Target, a LITAF domain-containing protein: MTKQQEKCPYCQGVKRIRDDLVHYTFRHILQIQNGNELWSIVITNKNEYRTMAYIEYCPKCGRKL

Starting design, an 87-residue minibinder: GPGPPLPTLRFVNPDKRKALEMARAYRNDPEFRRLYEESSRRIAADVPSPAYRRAVLAFLLAAPSIAGRKAEEQEGGDEVEAEIPVN

The predicted pose of the binder on its target:
């Protein structure tokens, strides 16, 4: 584990890259989970939508995952 | 020297029913689409690397359509692979 890996909370899954309440009933979250999964989660008052892609590099710190 | 290559994203569709619902909302609900696109642009702007910013935005804007289209076309498939255009 590099020093950058030890300091980056985003690719360790500790901190969400973004957790944005865009509108009263619309929340959008971007987070890395399970080491290399980039999750987009949209929460409305009626639904929760999840989409995911495997990624090779952390979009915050740039390390290879 | 040059930075790492642009990330290649492999879409996975963990819940086909929800992917179809999202694709329909994105296509047919202008308010949902407006909010989703606005939030996606703001989220991507928080990504510090310009190359990764473009890749994250491409993922967010493509995901509802790609995941929904793949879910409609496959009976049991649960993985979609696509390269995200960065321009």
């Amino acid at each position: 584990m590099t020093k950058q890996q030890e300091k980056c909370p985003y690719c360790q899954g500790v901190k969400r890259i973004r957790d944005d309440l865009v509108h009263y009933t619309f929340r959008h979250i971007l987070q890395i989970q399970n080491g290399n999964e980039l999750w987009s989660i949209v929460i409305t008052n009626k639904n929760e939508y999840r989409t995911m892609a495997y990624i090779e590099y952390c979009p915050k710190c740039g390390r290879k995952l | 020297g040059p930075g790492p290559p642009l990330p290649t994203l492999r879409f996975v569709n963990p819940d086909k029913r929800k992917a179809l619902e999202m694709a329909r909302a994105y296509r047919n609900d202008p308010e949902f689409r407006r909010l989703y696109e606005e939030s996606s642009r703001r989220i991507a702007a928080d990504v510090p690397s310009p190359a990764y910013r473009r890749a994250v935005l491409a993922f967010l804007l493509a995901a509802p359509s790609i995941a929904g289209r793949k879910a409609e076309e496959q009976e049991g498939g649960d993985e979609v692979e696509a390269e995200i255009p960065v321009n």

The site is a set of target β-strands and their flanking loops. The binder's first strand pairs with one of them, forming backbone hydrogen bonds from Arg10 and Val12 to target Tyr54 and Met52. Its first helix meets target Asn47 and Tyr49, and its second lies across target Phe26, His28 and Leu30. Its third covers target Leu38, Ser40, Met52 and Ala53 and reaches the loop bearing Tyr57 and Pro59. All structures and effects on binding described here are computed, not measured.

## Round 1: M22E

M22E comes out level in the prediction with the parent, the best design so far, and is not kept. In the first helix, methionine and glutamate both rest against target Tyr49, so this contact appears to tolerate a charge. Elsewhere, binder Arg42 loses its salt bridge to target Asp20 with no evident net cost.

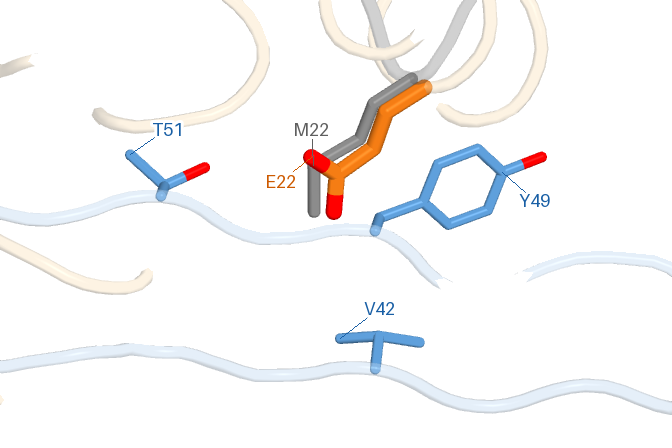
M22E beside target Val42, Tyr49 and Thr51, with the old side chain gray, the new one orange and target residues blue. Dashes in these pictures mark polar contacts in a single prediction; only those that persist from model to model count as bonds in the text.

## Round 2: Y36P

The prediction puts Y36P far behind the parent. Binder Tyr36 extends from the second helix onto target Phe26, His28 and Val42, whereas the proline variant cannot be placed reliably on the target. Proline removes both the aromatic ring and a backbone amide hydrogen that the helix uses, and either loss could be responsible.

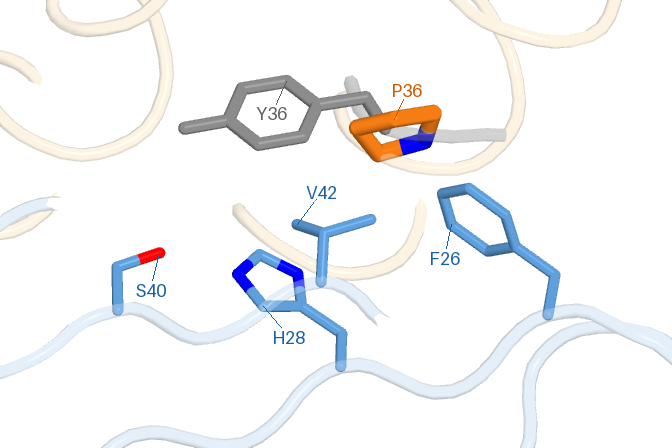
Y36P with target Phe26, His28, Ser40 and Val42.

## Round 3: M22L

M22L makes no appreciable predicted difference, and the parent stays. Leucine takes over methionine's contact with target Tyr49. Binder Leu6 now meets target Ile55 and Glu56, and binder Phe59 replaces Ala63 against target Thr51. With hydrophobic and acidic replacements faring alike, position 22 seems undemanding.

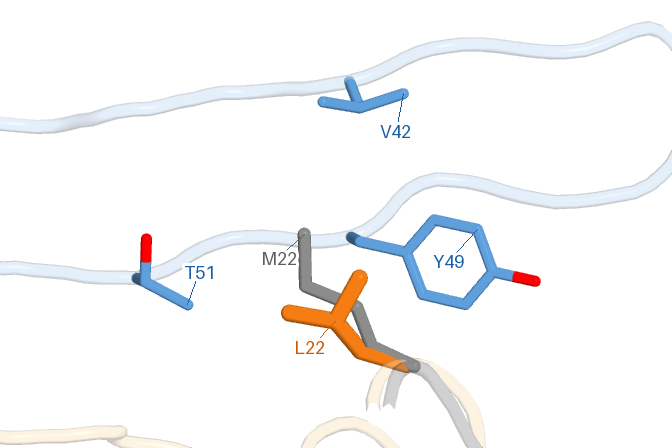
M22L near target Val42, Tyr49 and Thr51.

## Round 4: F59W

F59W comes out ahead in the prediction and becomes the parent. Phenylalanine at this third-helix position lies against target Leu38, Ser40, Met52 and Ala53. Tryptophan keeps those partners and adds Thr51, suggesting that its broader indole ring covers this patch of sheet more fully.

The rest of the helix adjusts too. Binder Tyr52 gains a hydrogen bond to the backbone of target Tyr57, while binder Val56 and Ala63 lose touch with target Pro59 and Thr51, respectively.

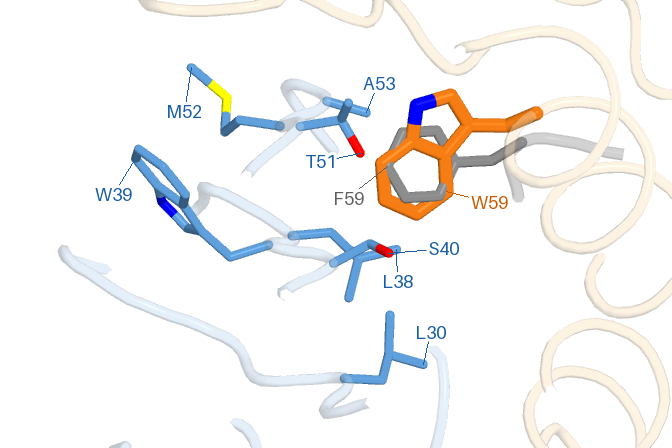
F59W among target Leu30, Leu38, Trp39, Ser40, Thr51, Met52 and Ala53.

## Round 5: G3L

With G3L, the design falls behind its new parent in the prediction. Neither glycine nor leucine in this N-terminal loop makes lasting contact with the target, so the contacts do not explain the setback. Glycine stays.

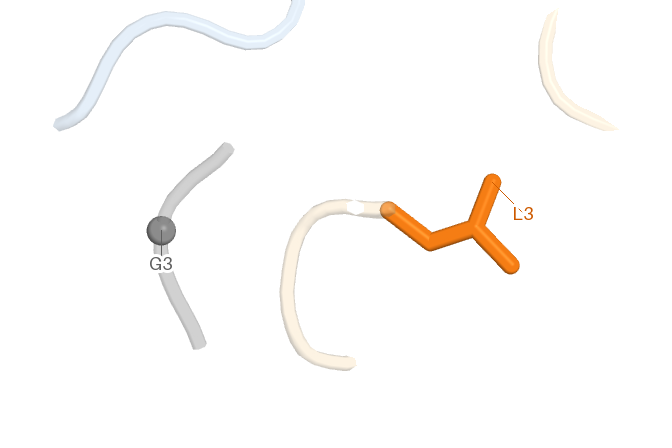
G3L, with the old binder overlaid on the new pose and no target residue near enough to draw.

## Round 6: N13R

N13R ties with the parent in the prediction and is set aside. Asparagine, at the end of the binder's first strand, only grazes target Arg50 and Thr51, and arginine brushes target Trp39 and Arg50 just as lightly. The added length and charge find no firm partner.

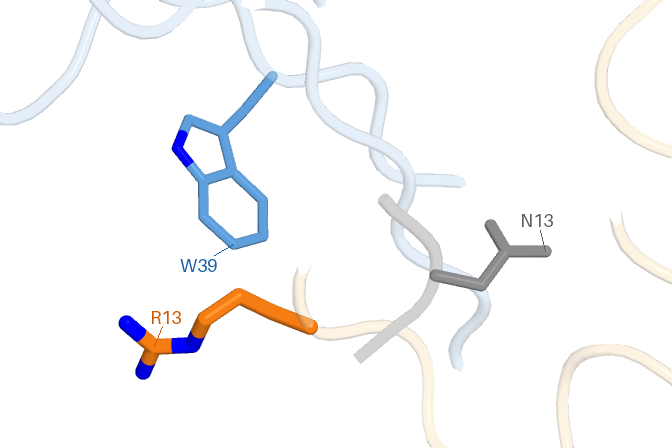
N13R near target Trp39, with the old binder overlaid on the new pose.

## Round 7: Y52N

Y52N leaves the prediction about even, so the parent stands. In the third helix, binder Tyr52 lies against target Tyr57 and Pro59 and hydrogen-bonds to the Tyr57 backbone. The shorter asparagine scarcely reaches target Cys58 and Pro59. Either the tyrosine contributes little, or a new hydrogen bond from binder Asn13 to the backbone of target Arg50 compensates for it.

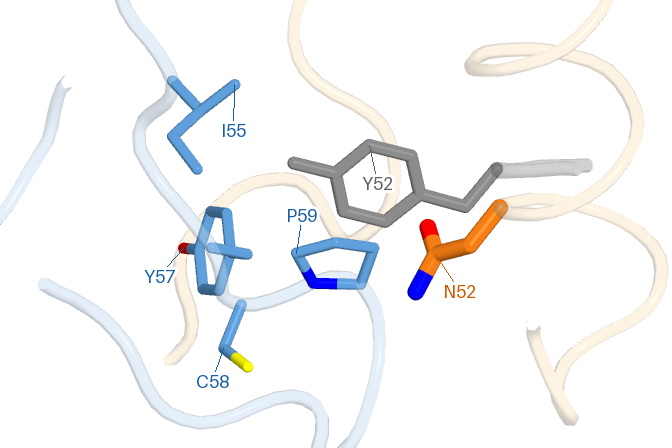
Y52N beside target Ile55, Tyr57, Cys58 and Pro59.

## Round 8: Y36K

Y36K comes out far behind in the prediction. The tyrosine's seat on target Phe26, His28 and Val42 is given up, and no dependable binding arrangement emerges. Lysine, unlike proline, is comfortable in a helix. Their shared result therefore points to loss of the tyrosine itself, whose flat ring probably suits these aromatic and nonpolar neighbours better than a flexible, charged chain.

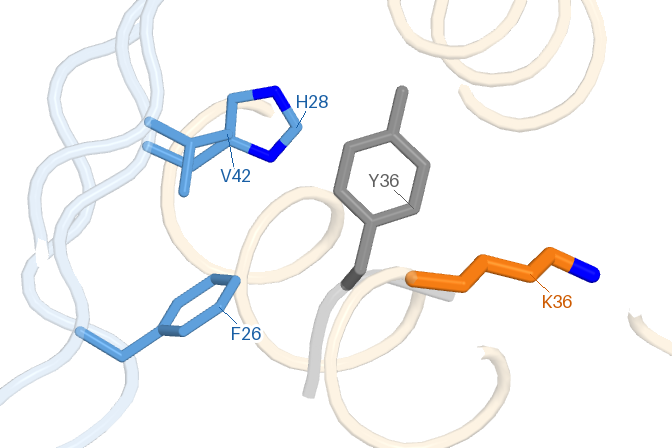
Y36K overlaid on the earlier design's pose, with target Phe26, His28 and Val42.

## Round 9: L35Y

L35Y trails the parent in the prediction and is dropped. Leucine in the second helix touches target His23 and Phe26, and tyrosine retains both while reaching target Val22. Wider contact need not mean a better fit: the rigid ring or its hydroxyl may be harder to accommodate beside this target loop.

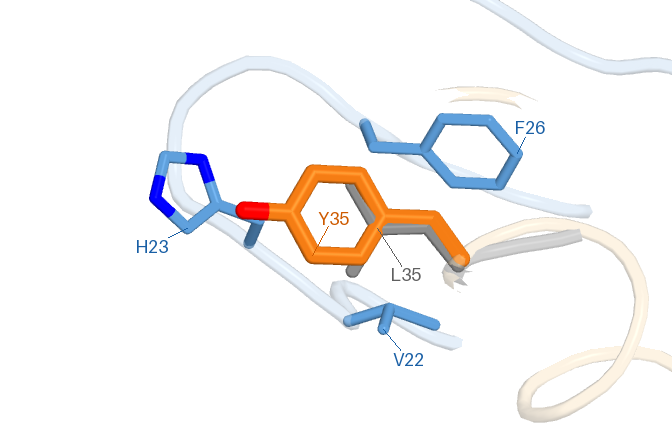
L35Y with target Val22, His23 and Phe26.

## Round 10: N13A

N13A moves ahead in the prediction and is carried forward, making the parent F59W+N13A. Asparagine skims target Arg50 and Thr51, and alanine only Arg50, so local contacts do not account for the gain.

The larger changes occur in the second helix. Binder Ser39 and Ile43 settle against target Asp19, binder Arg42 moves its salt bridge from target Asp20 to Asp19, and binder Asp46 loses one to target Arg18. The benefit may be indirect, arising from how the binder sits.

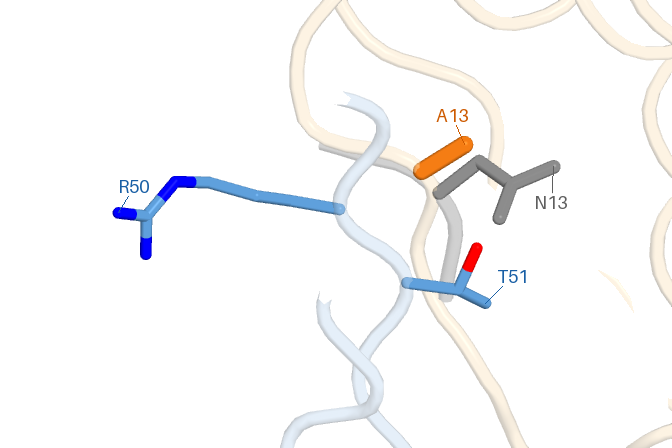
N13A next to target Arg50 and Thr51.

## Round 11: F11Y

The prediction places F11Y behind this parent. Binder Phe11, in the pairing strand, lies on target Thr51 and Ala53, but tyrosine keeps only Thr51. The backbone hydrogen bond between binder Arg10 and target Tyr54 also disappears, as does the contact of binder Trp59 with target Thr51. Making room for the hydroxyl plausibly loosens the strand pairing.

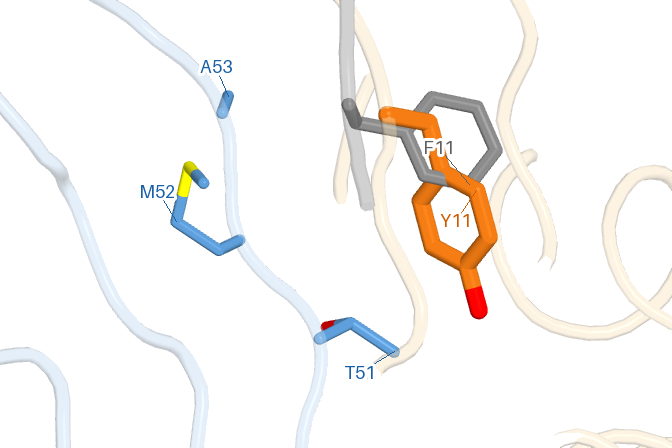
F11Y against target Thr51, Met52 and Ala53.

## Round 12: E21Q

E21Q comes out level in the prediction and is not adopted. Glutamate and glutamine at this first-helix position both make only glancing contact with target Asn47 and Tyr49. Because the mutation removes charge while nearly preserving shape, the charge seems unimportant here.

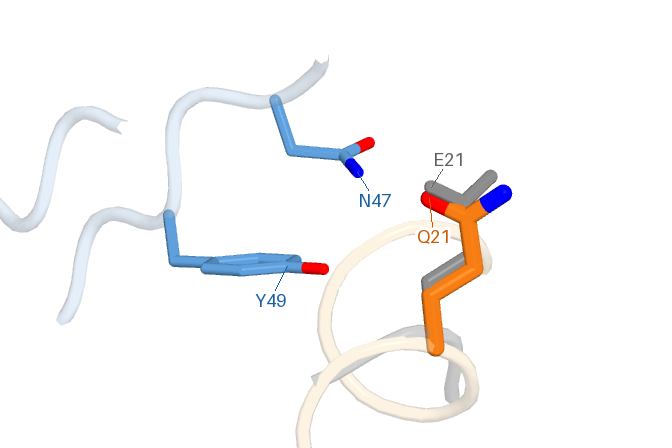
E21Q near target Asn47 and Tyr49.

## Round 13: I43M

I43M is neither ahead nor behind in the prediction, and isoleucine stays. From the second helix, binder Ile43 contacts target Ile17, Arg18, Asp19, His28 and Leu30. Methionine trades Ile17 and Asp19 for Asp20 and Ile29. Binder Ser39 and Arg42 let go of target Asp19, and binder Asp46 switches its salt bridge from target Lys60 to Arg18. These exchanges appear to balance.

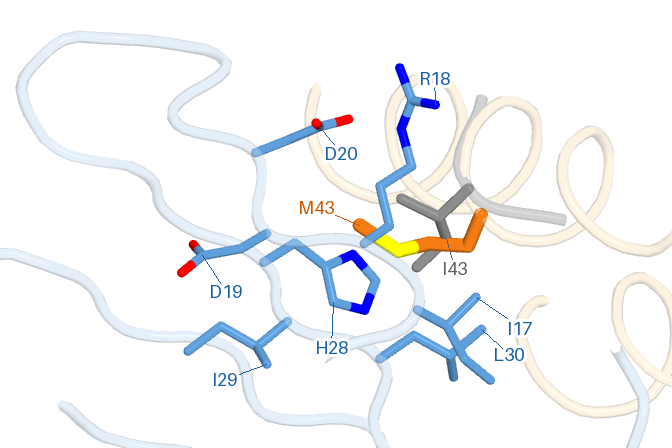
I43M among target Ile17, Arg18, Asp19, Asp20, His28, Ile29 and Leu30.

## Round 14: F11M

F11M keeps pace with the parent in the prediction without replacing it. Like tyrosine, methionine holds target Thr51 and loses Ala53, so losing Ala53 alone is unlikely to explain the F11Y result. Here the backbone hydrogen bond from binder Arg10 to target Tyr54 survives, which may be the distinction, although binder Val12 slips off Tyr54. Farther away, binder Arg42 returns from target Asp19 to Asp20 and nears the like-charged target Arg18.

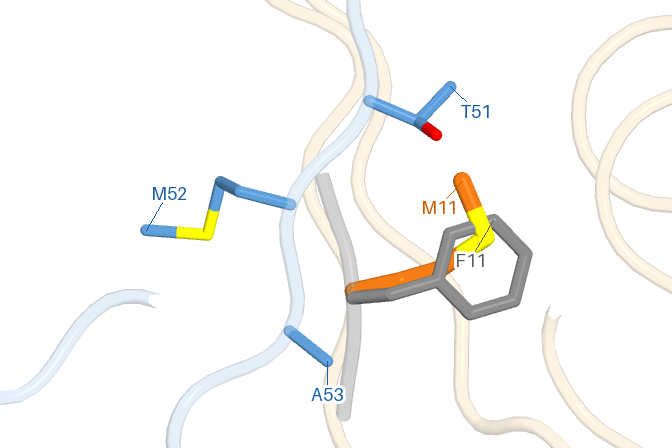
F11M against target Thr51, Met52 and Ala53.

## Round 15: F32V

F32V lands far behind the parent in the prediction. Binder Phe32, in the second helix, spans target Phe26 and Tyr49, while valine reaches only Tyr49. The binder shifts and its strand changes register: binder Arg10 pairs with target Met52 in place of Tyr54, and binder Val12 loses its backbone bond to Met52. The ring probably helps fix the position of the whole binder, a role the small, β-branched valine seems unable to fill.

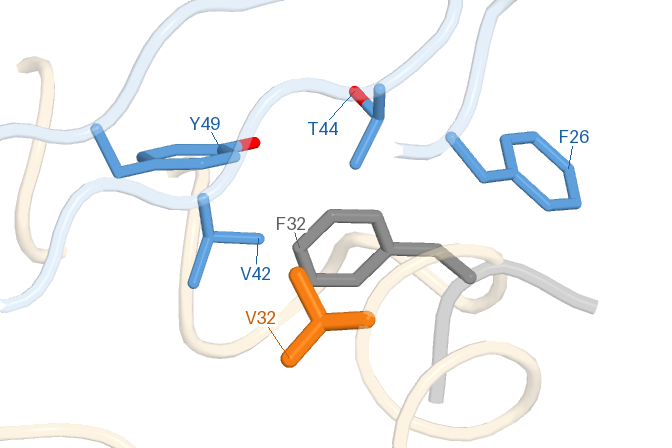
F32V with target Phe26, Val42, Thr44 and Tyr49.

## Round 16: I43L

For I43L the prediction is essentially unchanged, and the parent is retained. Leucine preserves isoleucine's contacts with target Arg18, His28 and Leu30 but not Ile17 or Asp19, and binder Ser39 and Arg42 again release target Asp19. Methionine preserves the same core, which is likely what matters at this position.

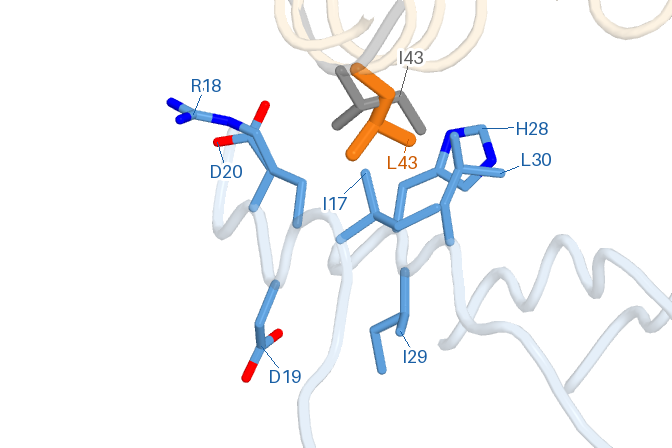
I43L among target Ile17, Arg18, Asp19, Asp20, His28, Ile29 and Leu30.

## The resulting design

The best design is F59W+N13A, which comes out far ahead of the start in the prediction and has a confidently modelled interface.

Its sequence: GPGPPLPTLRFVAPDKRKALEMARAYRNDPEFRRLYEESSRRIAADVPSPAYRRAVLAWLLAAPSIAGRKAEEQEGGDEVEAEIPVN

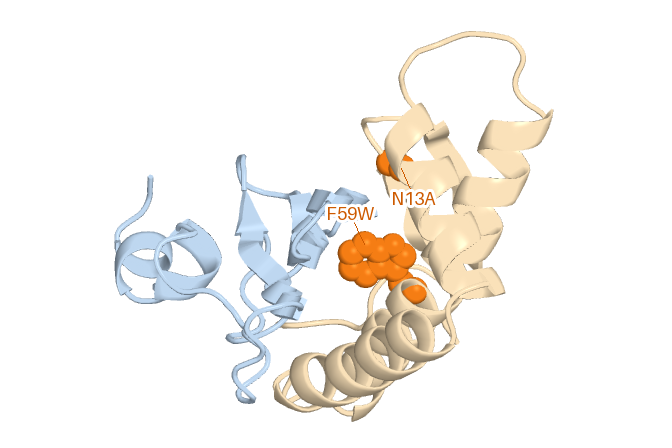
The final complex, with the target pale blue, the binder pale orange and the side chains of F59W+N13A as orange spheres.

## What the target asks of a binder

The predictions favor aromatic side chains laid across the target's strands. Binder Phe32 bridges target Phe26 and Tyr49, binder Tyr36 covers target Phe26, His28 and Val42, and at binder position 59 tryptophan is preferred to phenylalanine over the patch around target Leu38 and Thr51. They also favor intact backbone pairing of binder Arg10 and Val12 with target Tyr54 and Met52, with phenylalanine or methionine at binder position 11.

Around these anchors, the modelled binder does better with leucine than tyrosine at 35, and with alanine than asparagine or arginine at 13. Isoleucine, leucine and methionine all serve at 43, against target His28 and Leu30. Binder positions 21, 22 and 52 tolerate the replacements tried, and salt bridges to the target loop around Asp19 can change partners with little predicted effect.

The changes the predictions most disfavor replace the binder's rings at 32 or 36 with small, charged or helix-breaking residues. Tyrosine at 11 and leucine in place of Gly3 carry lesser predicted penalties and are also best avoided.